Mutating a nanobody against an Hpt domain

The starting design is a nanobody modelled against a helical surface of an Hpt domain-containing protein from Eubacteriales.

Target: MKFRDLLNEIILEPEVTLTRLGVPMPSIKRYILRFPADPSYAQLKTAIGSREPGAIYHAAHNFKGLCLNLGFTPLAAHCQQLCVYAKKKDLEACNHTFNSVQISYYKIITSIETYMQTASD

Starting nanobody: QVQLQESGGGLVQAGGSLRLSCAASGHTFSIEAMGWFRQAPGKEREFVGAILWEIGRTSYADSVKDRFTISRDNAKNTVYLEMNNLKPEDTAVYYCAALESAALHLLRGGEADYWGQGTQVTVSS

A model of the two together, with the target as the first chain:
Amino acid sequence: MKFRDLLNEIILEPEVTLTRLGVPMPSIKRYILRFPADPSYAQLKTAIGSREPGAIYHAAHNFKGLCLNLGFTPLAAHCQQLCVYAKKKDLEACNHTFNSVQISYYKIITSIETYMQTASD
Amino acid sequence: QVQLQESGGGLVQAGGSLRLSCAASGHTFSIEAMGWFRQAPGKEREFVGAILWEIGRTSYADSVKDRFTISRDNAKNTVYLEMNNLKPEDTAVYYCAALESAALHLLRGGEADYWGQGTQVTVSS
């Protein structure tokens, strides 16, 4: 699997992401491959488990920023939805929305980790 | 803090099977991945296999692929290593490991946030 194939799999419009960030493709590759090791998802999962709306908001907002920077737009949208529900202190909506975050997150993780195990660039 | 406890080691004849367990306790909700390593006498510790906790996706070292299977029991916070068609070269201390991230490539590279004490597996000819 080539890195370009990975990028097309996890980012709908890679050139839009690159233009927005203002960095060359090798730099975005470095950021994408580091994503599975970033603590932001685990911190959000921890915050969800704490049932503390302020903690959920902070962690969701932080993870949203990372996802936007990397072009993971659907995942970022789920994180924004989480931010909205956390502000309302609606813990049930937070839990429900977090299921969508998990699905989108692990789809990306699976693609990246498979690429790194089988990379041919 | 997370504690990992391996069990199930022992003596087995070549061609036989053995199942190892690793029970996680403490702040286990933060664990995203778990793995198995082994260290034979006089050798460096080597990666055996890993599993993503939430979705059950596995990855194995080539030397054990097709003979070893990793599974998990979420209710018990436990991962298993099922070892089949055991060979004398599988003799080692087996260690459980855990990561607070989904980065399976870190486990393949020998990195982990938590380690167990190890359990001895001896395969006789």

Numbering is sequential along each chain, rather than by an antibody scheme. The binder's CDR1 lies by the target's Tyr41, Lys45 and Thr46, and both Glu32 and CDR2's Glu54 form salt bridges with that lysine. CDR2 also covers the target's Tyr106 and Thr110. CDR3 stretches from the target's Pro36 and Ala37 to its Glu113, hydrogen-bonding through the backbone at both ends. However plausible they look, all structures and binding effects here are computed, not measured.

The first mutant, E54W with A102M, is predicted to weaken binding greatly. Originally the binder's Glu54 pairs with the target's Lys45, while its Ala102 touches the target's Ile109 and bonds backbone to backbone with Pro36. The mutant cannot be placed reliably. Lost charge or added bulk could be responsible.

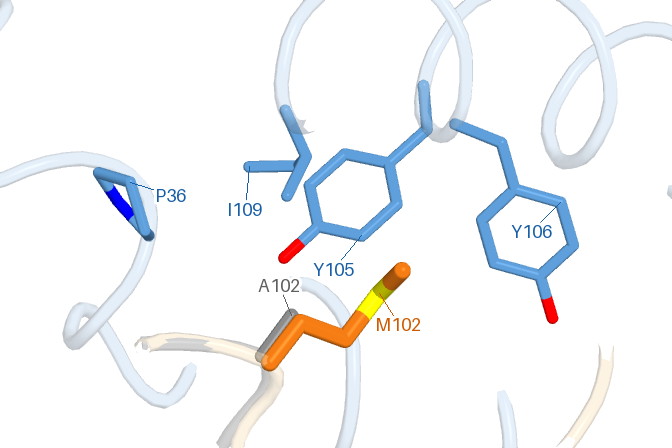
A102M beside the target's Pro36, Tyr105, Tyr106 and Ile109, with the old side chain gray, the new one orange and target residues blue. Dashes in these pictures mark polar contacts in a single prediction; the text counts only contacts that most of the models share.

E54D with L104F ranks worse than the start. The shorter acid still reaches the target's Lys45 and adds a hydrogen bond to Tyr106, and the phenylalanine keeps the backbone bond to the target's Glu113. However, the binder's Glu32 loses its salt bridge and its Ser59 loses a hydrogen bond to the target's Gln117, so the cost may be indirect.

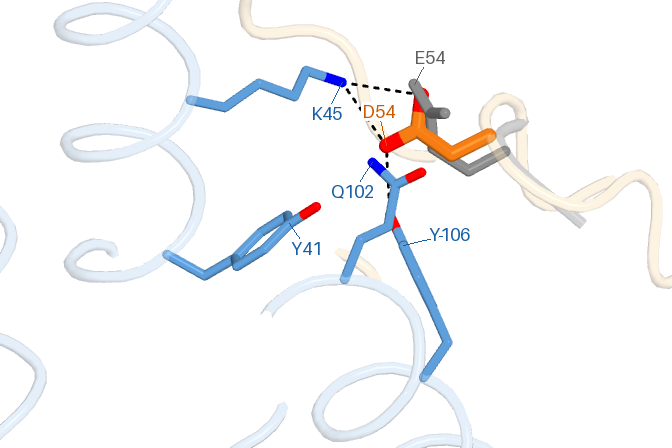
E54D among the target's Tyr41, Lys45, Gln102 and Tyr106.

The calculation also disfavors S59G with L104F. Glycine has no hydroxyl to offer the target's Gln117, and although the new ring rests against the target's Glu113, the binder's Arg108 loses its salt bridge there. Both mutants carrying L104F rank lower, but neither isolates it.

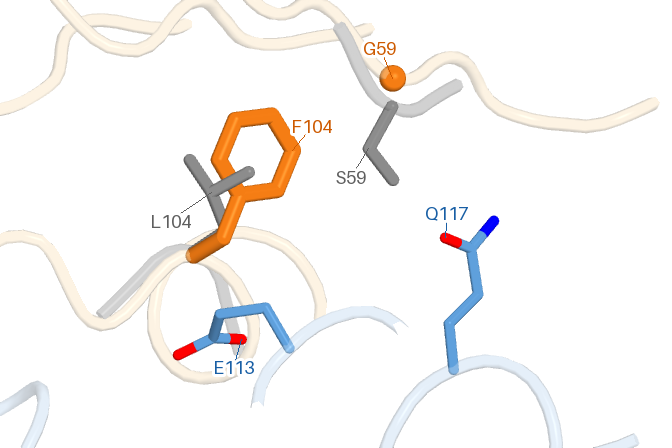
L104F and S59G with the target's Glu113 and Gln117.

L52Y with S101T is predicted to strengthen binding and becomes the running best. The binder's Leu52 only grazes the target's Ile109, whereas tyrosine spreads across Tyr106, Ile109 and Thr110. Threonine, like serine, sits against the target's Ala37. The binder's Glu54 and Ala102 gain contacts too, though its Arg57 loses a hydrogen bond to the target's Thr114. A snugger fit may explain the gain, which belongs to the pair.

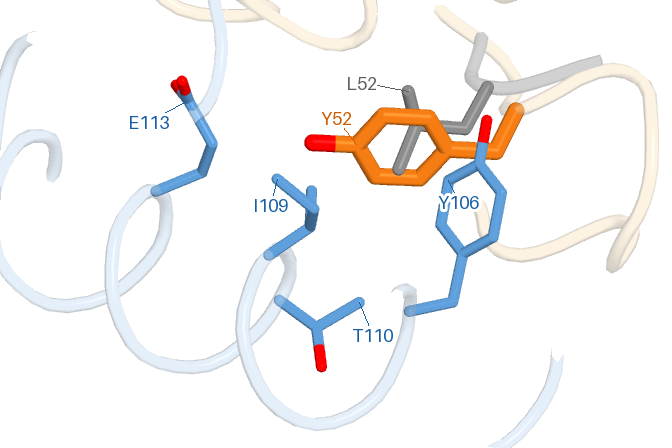
L52Y beside the target's Tyr106, Ile109, Thr110 and Glu113.

A102I with A103K ranks far worse than the running best. Both binder alanines make backbone bonds to the target's Pro36, the first nestling against Tyr105, Tyr106 and Ile109, the second against Pro36 and Ala37. No dependable arrangement emerges for the mutant, plausibly because so close an approach leaves little room for larger side chains.

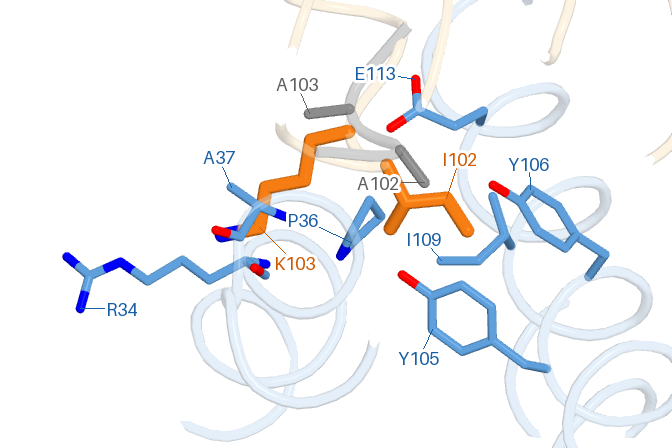
A102I and A103K laid onto the earlier design's pose, near the target's Pro36, Ala37, Tyr105, Tyr106 and Ile109.

On its own, T101D is predicted to be strongly deleterious. The threonine touches the target's Ala37, and with aspartate the binder's position becomes uncertain. Serine and threonine are both accommodated, so charge is the likely problem: a carboxylate is costly to shield from water, and the target's Asp38 is nearby.

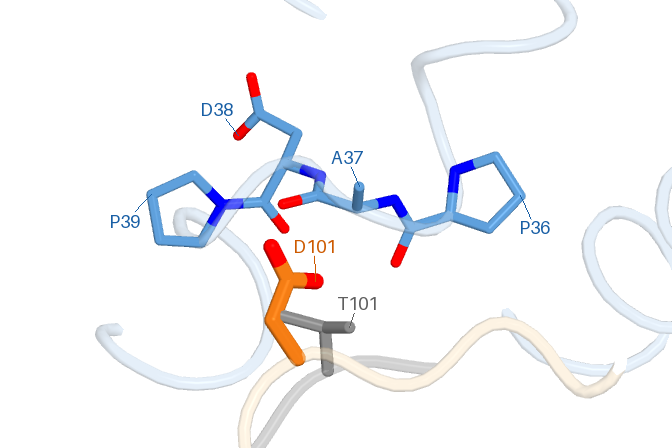
T101D laid onto the earlier design's pose, beside the target's Pro36, Ala37, Asp38 and Pro39.

E32L is favored by the calculation and is carried forward. The glutamate touches the target's Tyr41, pairs with Lys45 and hydrogen-bonds to Tyr106. Leucine gives up the polar bonds and lies against the target's Tyr41 and Ala42. The binder's Glu54 trades its own salt bridge for a hydrogen bond to the target's Tyr106, while its Tyr52 leaves Thr110 and its Ser59 loses the bond to Gln117. Apparently, covering this nonpolar patch outweighs those losses.

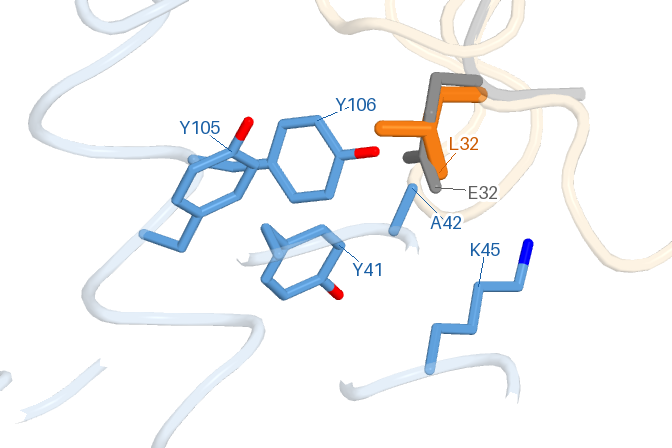
E32L among the target's Tyr41, Ala42, Lys45, Tyr105 and Tyr106.

Next, L32P with I55D is predicted to weaken binding sharply. Proline abandons the target's Tyr41 and Ala42, merely brushing Tyr106, and the binder's Ile31 loses its backbone bond to the target's Lys45. Aspartate still touches the target's Tyr106, but puts charge where a hydrocarbon lay. Either mutation could be costly, and the return of the binder's Glu54 salt bridge does not compensate.

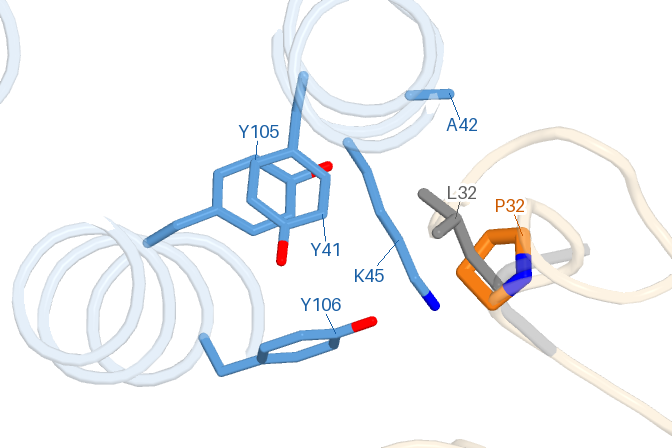
L32P with the target's Tyr41, Ala42, Lys45 and Tyr106.

E54Y with A102P is heavily disfavored. In the running best, the binder's Glu54 hydrogen-bonds to the target's Tyr41, Gln102 and Tyr106, a network tyrosine is unlikely to reproduce. Proline lacks an amide hydrogen and restricts the backbone, which could disturb the bond to the target's Pro36. The modelled complex is too uncertain to distinguish these explanations.

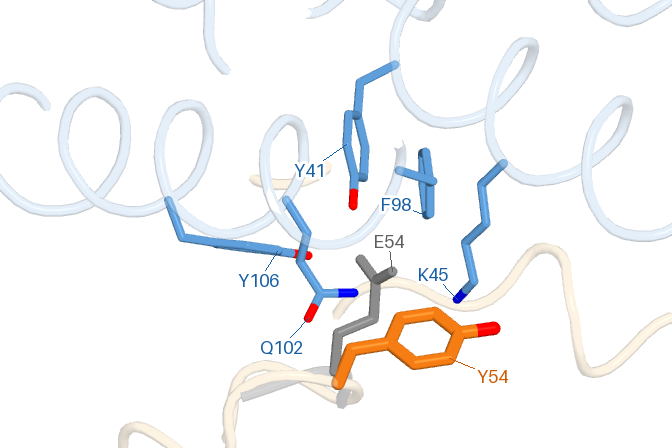
E54Y laid onto the earlier design's pose, among the target's Tyr41, Lys45, Gln102 and Tyr106.

E54L with R108Q likewise ranks far worse, with no trustworthy placement. Leucine's side chain cannot make the glutamate's hydrogen bonds. By this stage the binder's Arg108 only leans on the target's Gln117, so position 54 seems the likelier cause.

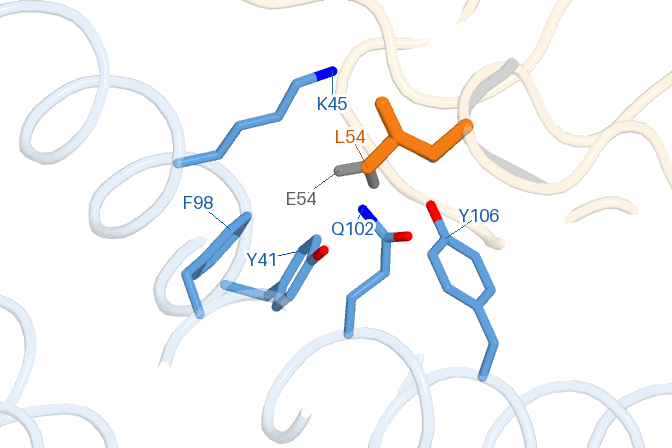
E54L laid onto the earlier design's pose, near the target's Tyr41, Lys45, Gln102 and Tyr106.

For F29L with E54M, the prediction is much weaker binding. Leucine retains the backbone bond to the target's Lys45 but loses phenylalanine's contact with Thr46. Methionine touches only the target's Lys45, and the glutamate's hydrogen bonds are gone, which probably matters more.

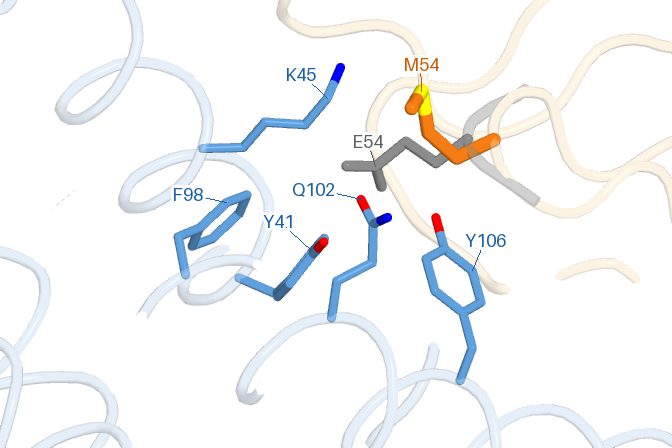
E54M beside the target's Tyr41, Lys45, Phe98, Gln102 and Tyr106.

G109R is predicted to be neutral and is not kept. Neither glycine nor arginine at this CDR3 position makes lasting contact with the target, so the added charge seems to find no partner.

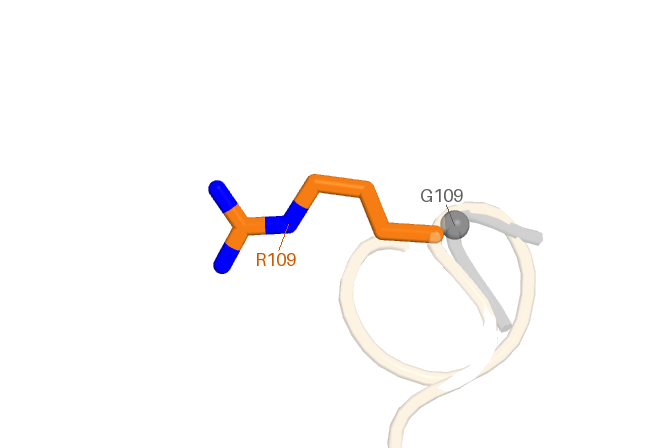
G109R, with no target residue close enough to draw.

F29M with Y52L ranks about level with the running best, which stays. Methionine keeps the backbone bond to the target's Lys45 but leaves Thr46. Leucine touches the target's Tyr106 but not Ile109, and the binder's Glu54 regains its salt bridge. Tyrosine at position 52 therefore looks dispensable here, unless opposing effects cancel.

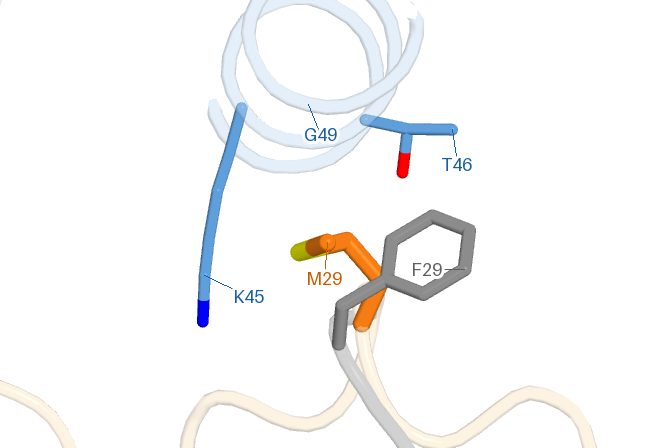
F29M near the target's Lys45, Thr46 and Gly49.

L32H with S59N is predicted to be markedly deleterious. Histidine touches the target's Tyr41 and Tyr105 and hydrogen-bonds to Tyr106, but gives up leucine's contact with Ala42. Asparagine bonds to the target's Gln117, which serine now hardly reaches, and the binder's Glu54 again pairs with Lys45. These gains do not explain the drop, though position 32 may simply suit a nonpolar group better.

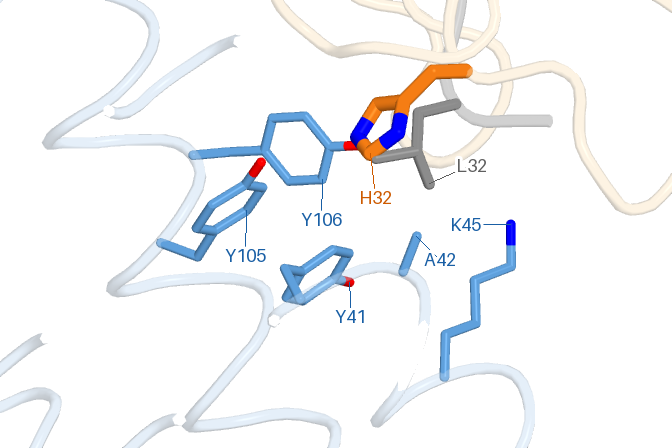
L32H among the target's Tyr41, Ala42, Lys45, Tyr105 and Tyr106.

F29L with A33I ranks better and becomes the running best. Leucine preserves the backbone bond to the target's Lys45 and shifts the side-chain contact from Thr46 to Gly49. Position 33 has no persistent target contact before or after, so any contribution from isoleucine is presumably indirect. The credit cannot be divided, but F29L is evidently tolerable, which points to E54M in their earlier pairing.

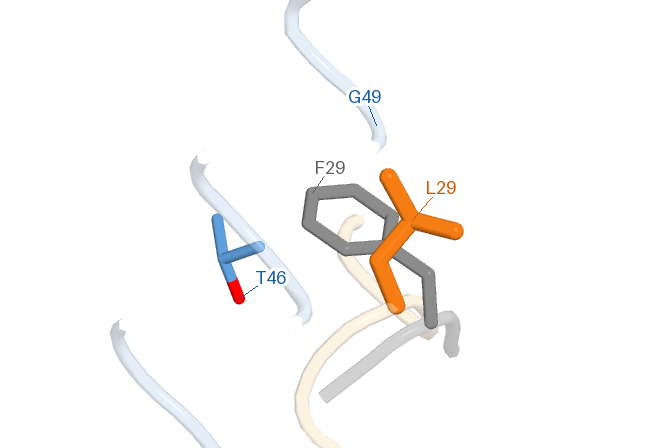
F29L beside the target's Thr46 and Gly49.

I31T leaves predicted binding essentially unchanged and is not adopted. Both residues hydrogen-bond to the target's Lys45 through the backbone, which probably explains why the side chain matters little.

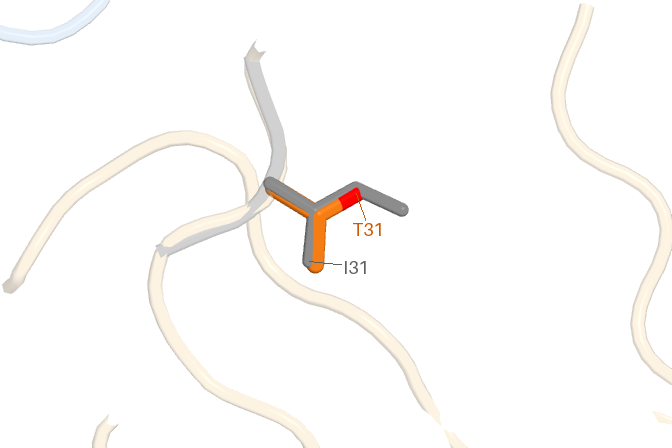
I31T, with no target residue near enough to show.

Y52F with E54M is strongly disfavored. Phenylalanine, lacking the hydroxyl, keeps the target's Ile109 but loses Tyr106. Methionine lies against the target's Gln102 and Tyr106 without the glutamate's hydrogen bonds. Since even leucine is tolerated at position 52, the missing carboxylate is the stronger suspect.

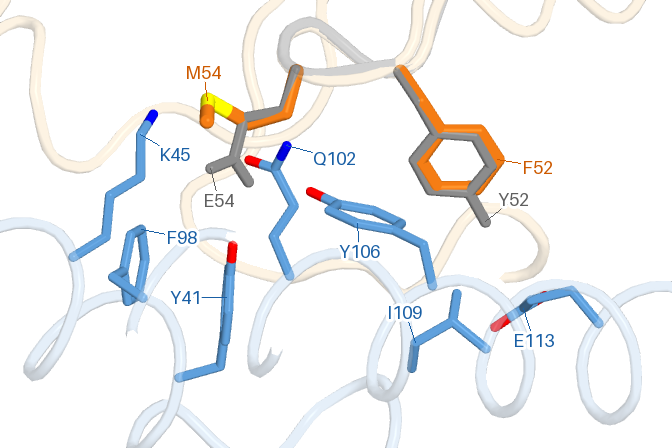
E54M and Y52F with the target's Tyr41, Lys45, Gln102, Tyr106 and Ile109.

The best design overall carries F29L, E32L, A33I, L52Y and S101T. It ranks far better than the start, and its interface is predicted with confidence.

Final nanobody: QVQLQESGGGLVQAGGSLRLSCAASGHTLSILIMGWFRQAPGKEREFVGAIYWEIGRTSYADSVKDRFTISRDNAKNTVYLEMNNLKPEDTAVYYCAALETAALHLLRGGEADYWGQGTQVTVSS

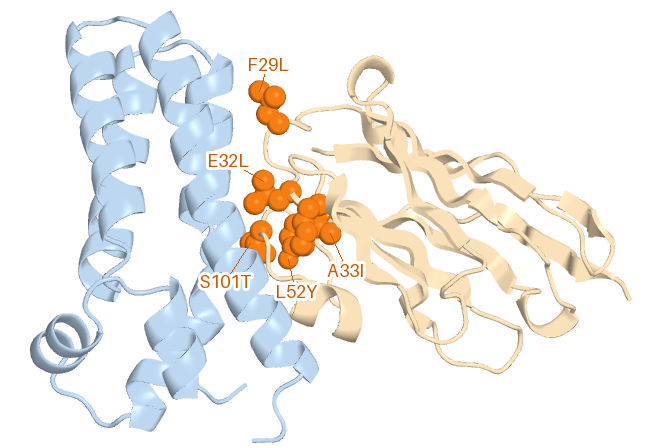
The whole final complex, with the target pale blue, the binder pale orange and side chains that differ from the start as orange spheres.

Against this target, the predictions favor leucine at binder position 32, covering the target's Tyr41 and Ala42, and glutamate at 54, hydrogen-bonding to its Tyr41, Gln102 and Tyr106. Every replacement of that glutamate ranks lower, though each comes with another mutation. Tyr52 and Ile55 supply the binder's nonpolar cover for the target's Tyr106, with leucine also acceptable at 52.

Backbone bonds anchor the rest: binder positions 29 and 31 to the target's Lys45, 102 and 103 to its Pro36, and 104 and 105 to its Glu113, which the binder's His105 side chain also engages. The calculation favors a nonpolar residue at 29, a small uncharged one at 101, and alanines at 102 and 103. It disfavors aspartate at 101 and, on evidence from paired mutations, bulk or proline in the alanine pair, hydrophobic residues at 54, proline or histidine at 32, and phenylalanine at 104. Salt bridges to the target's Lys45 appear optional, since the best design has none.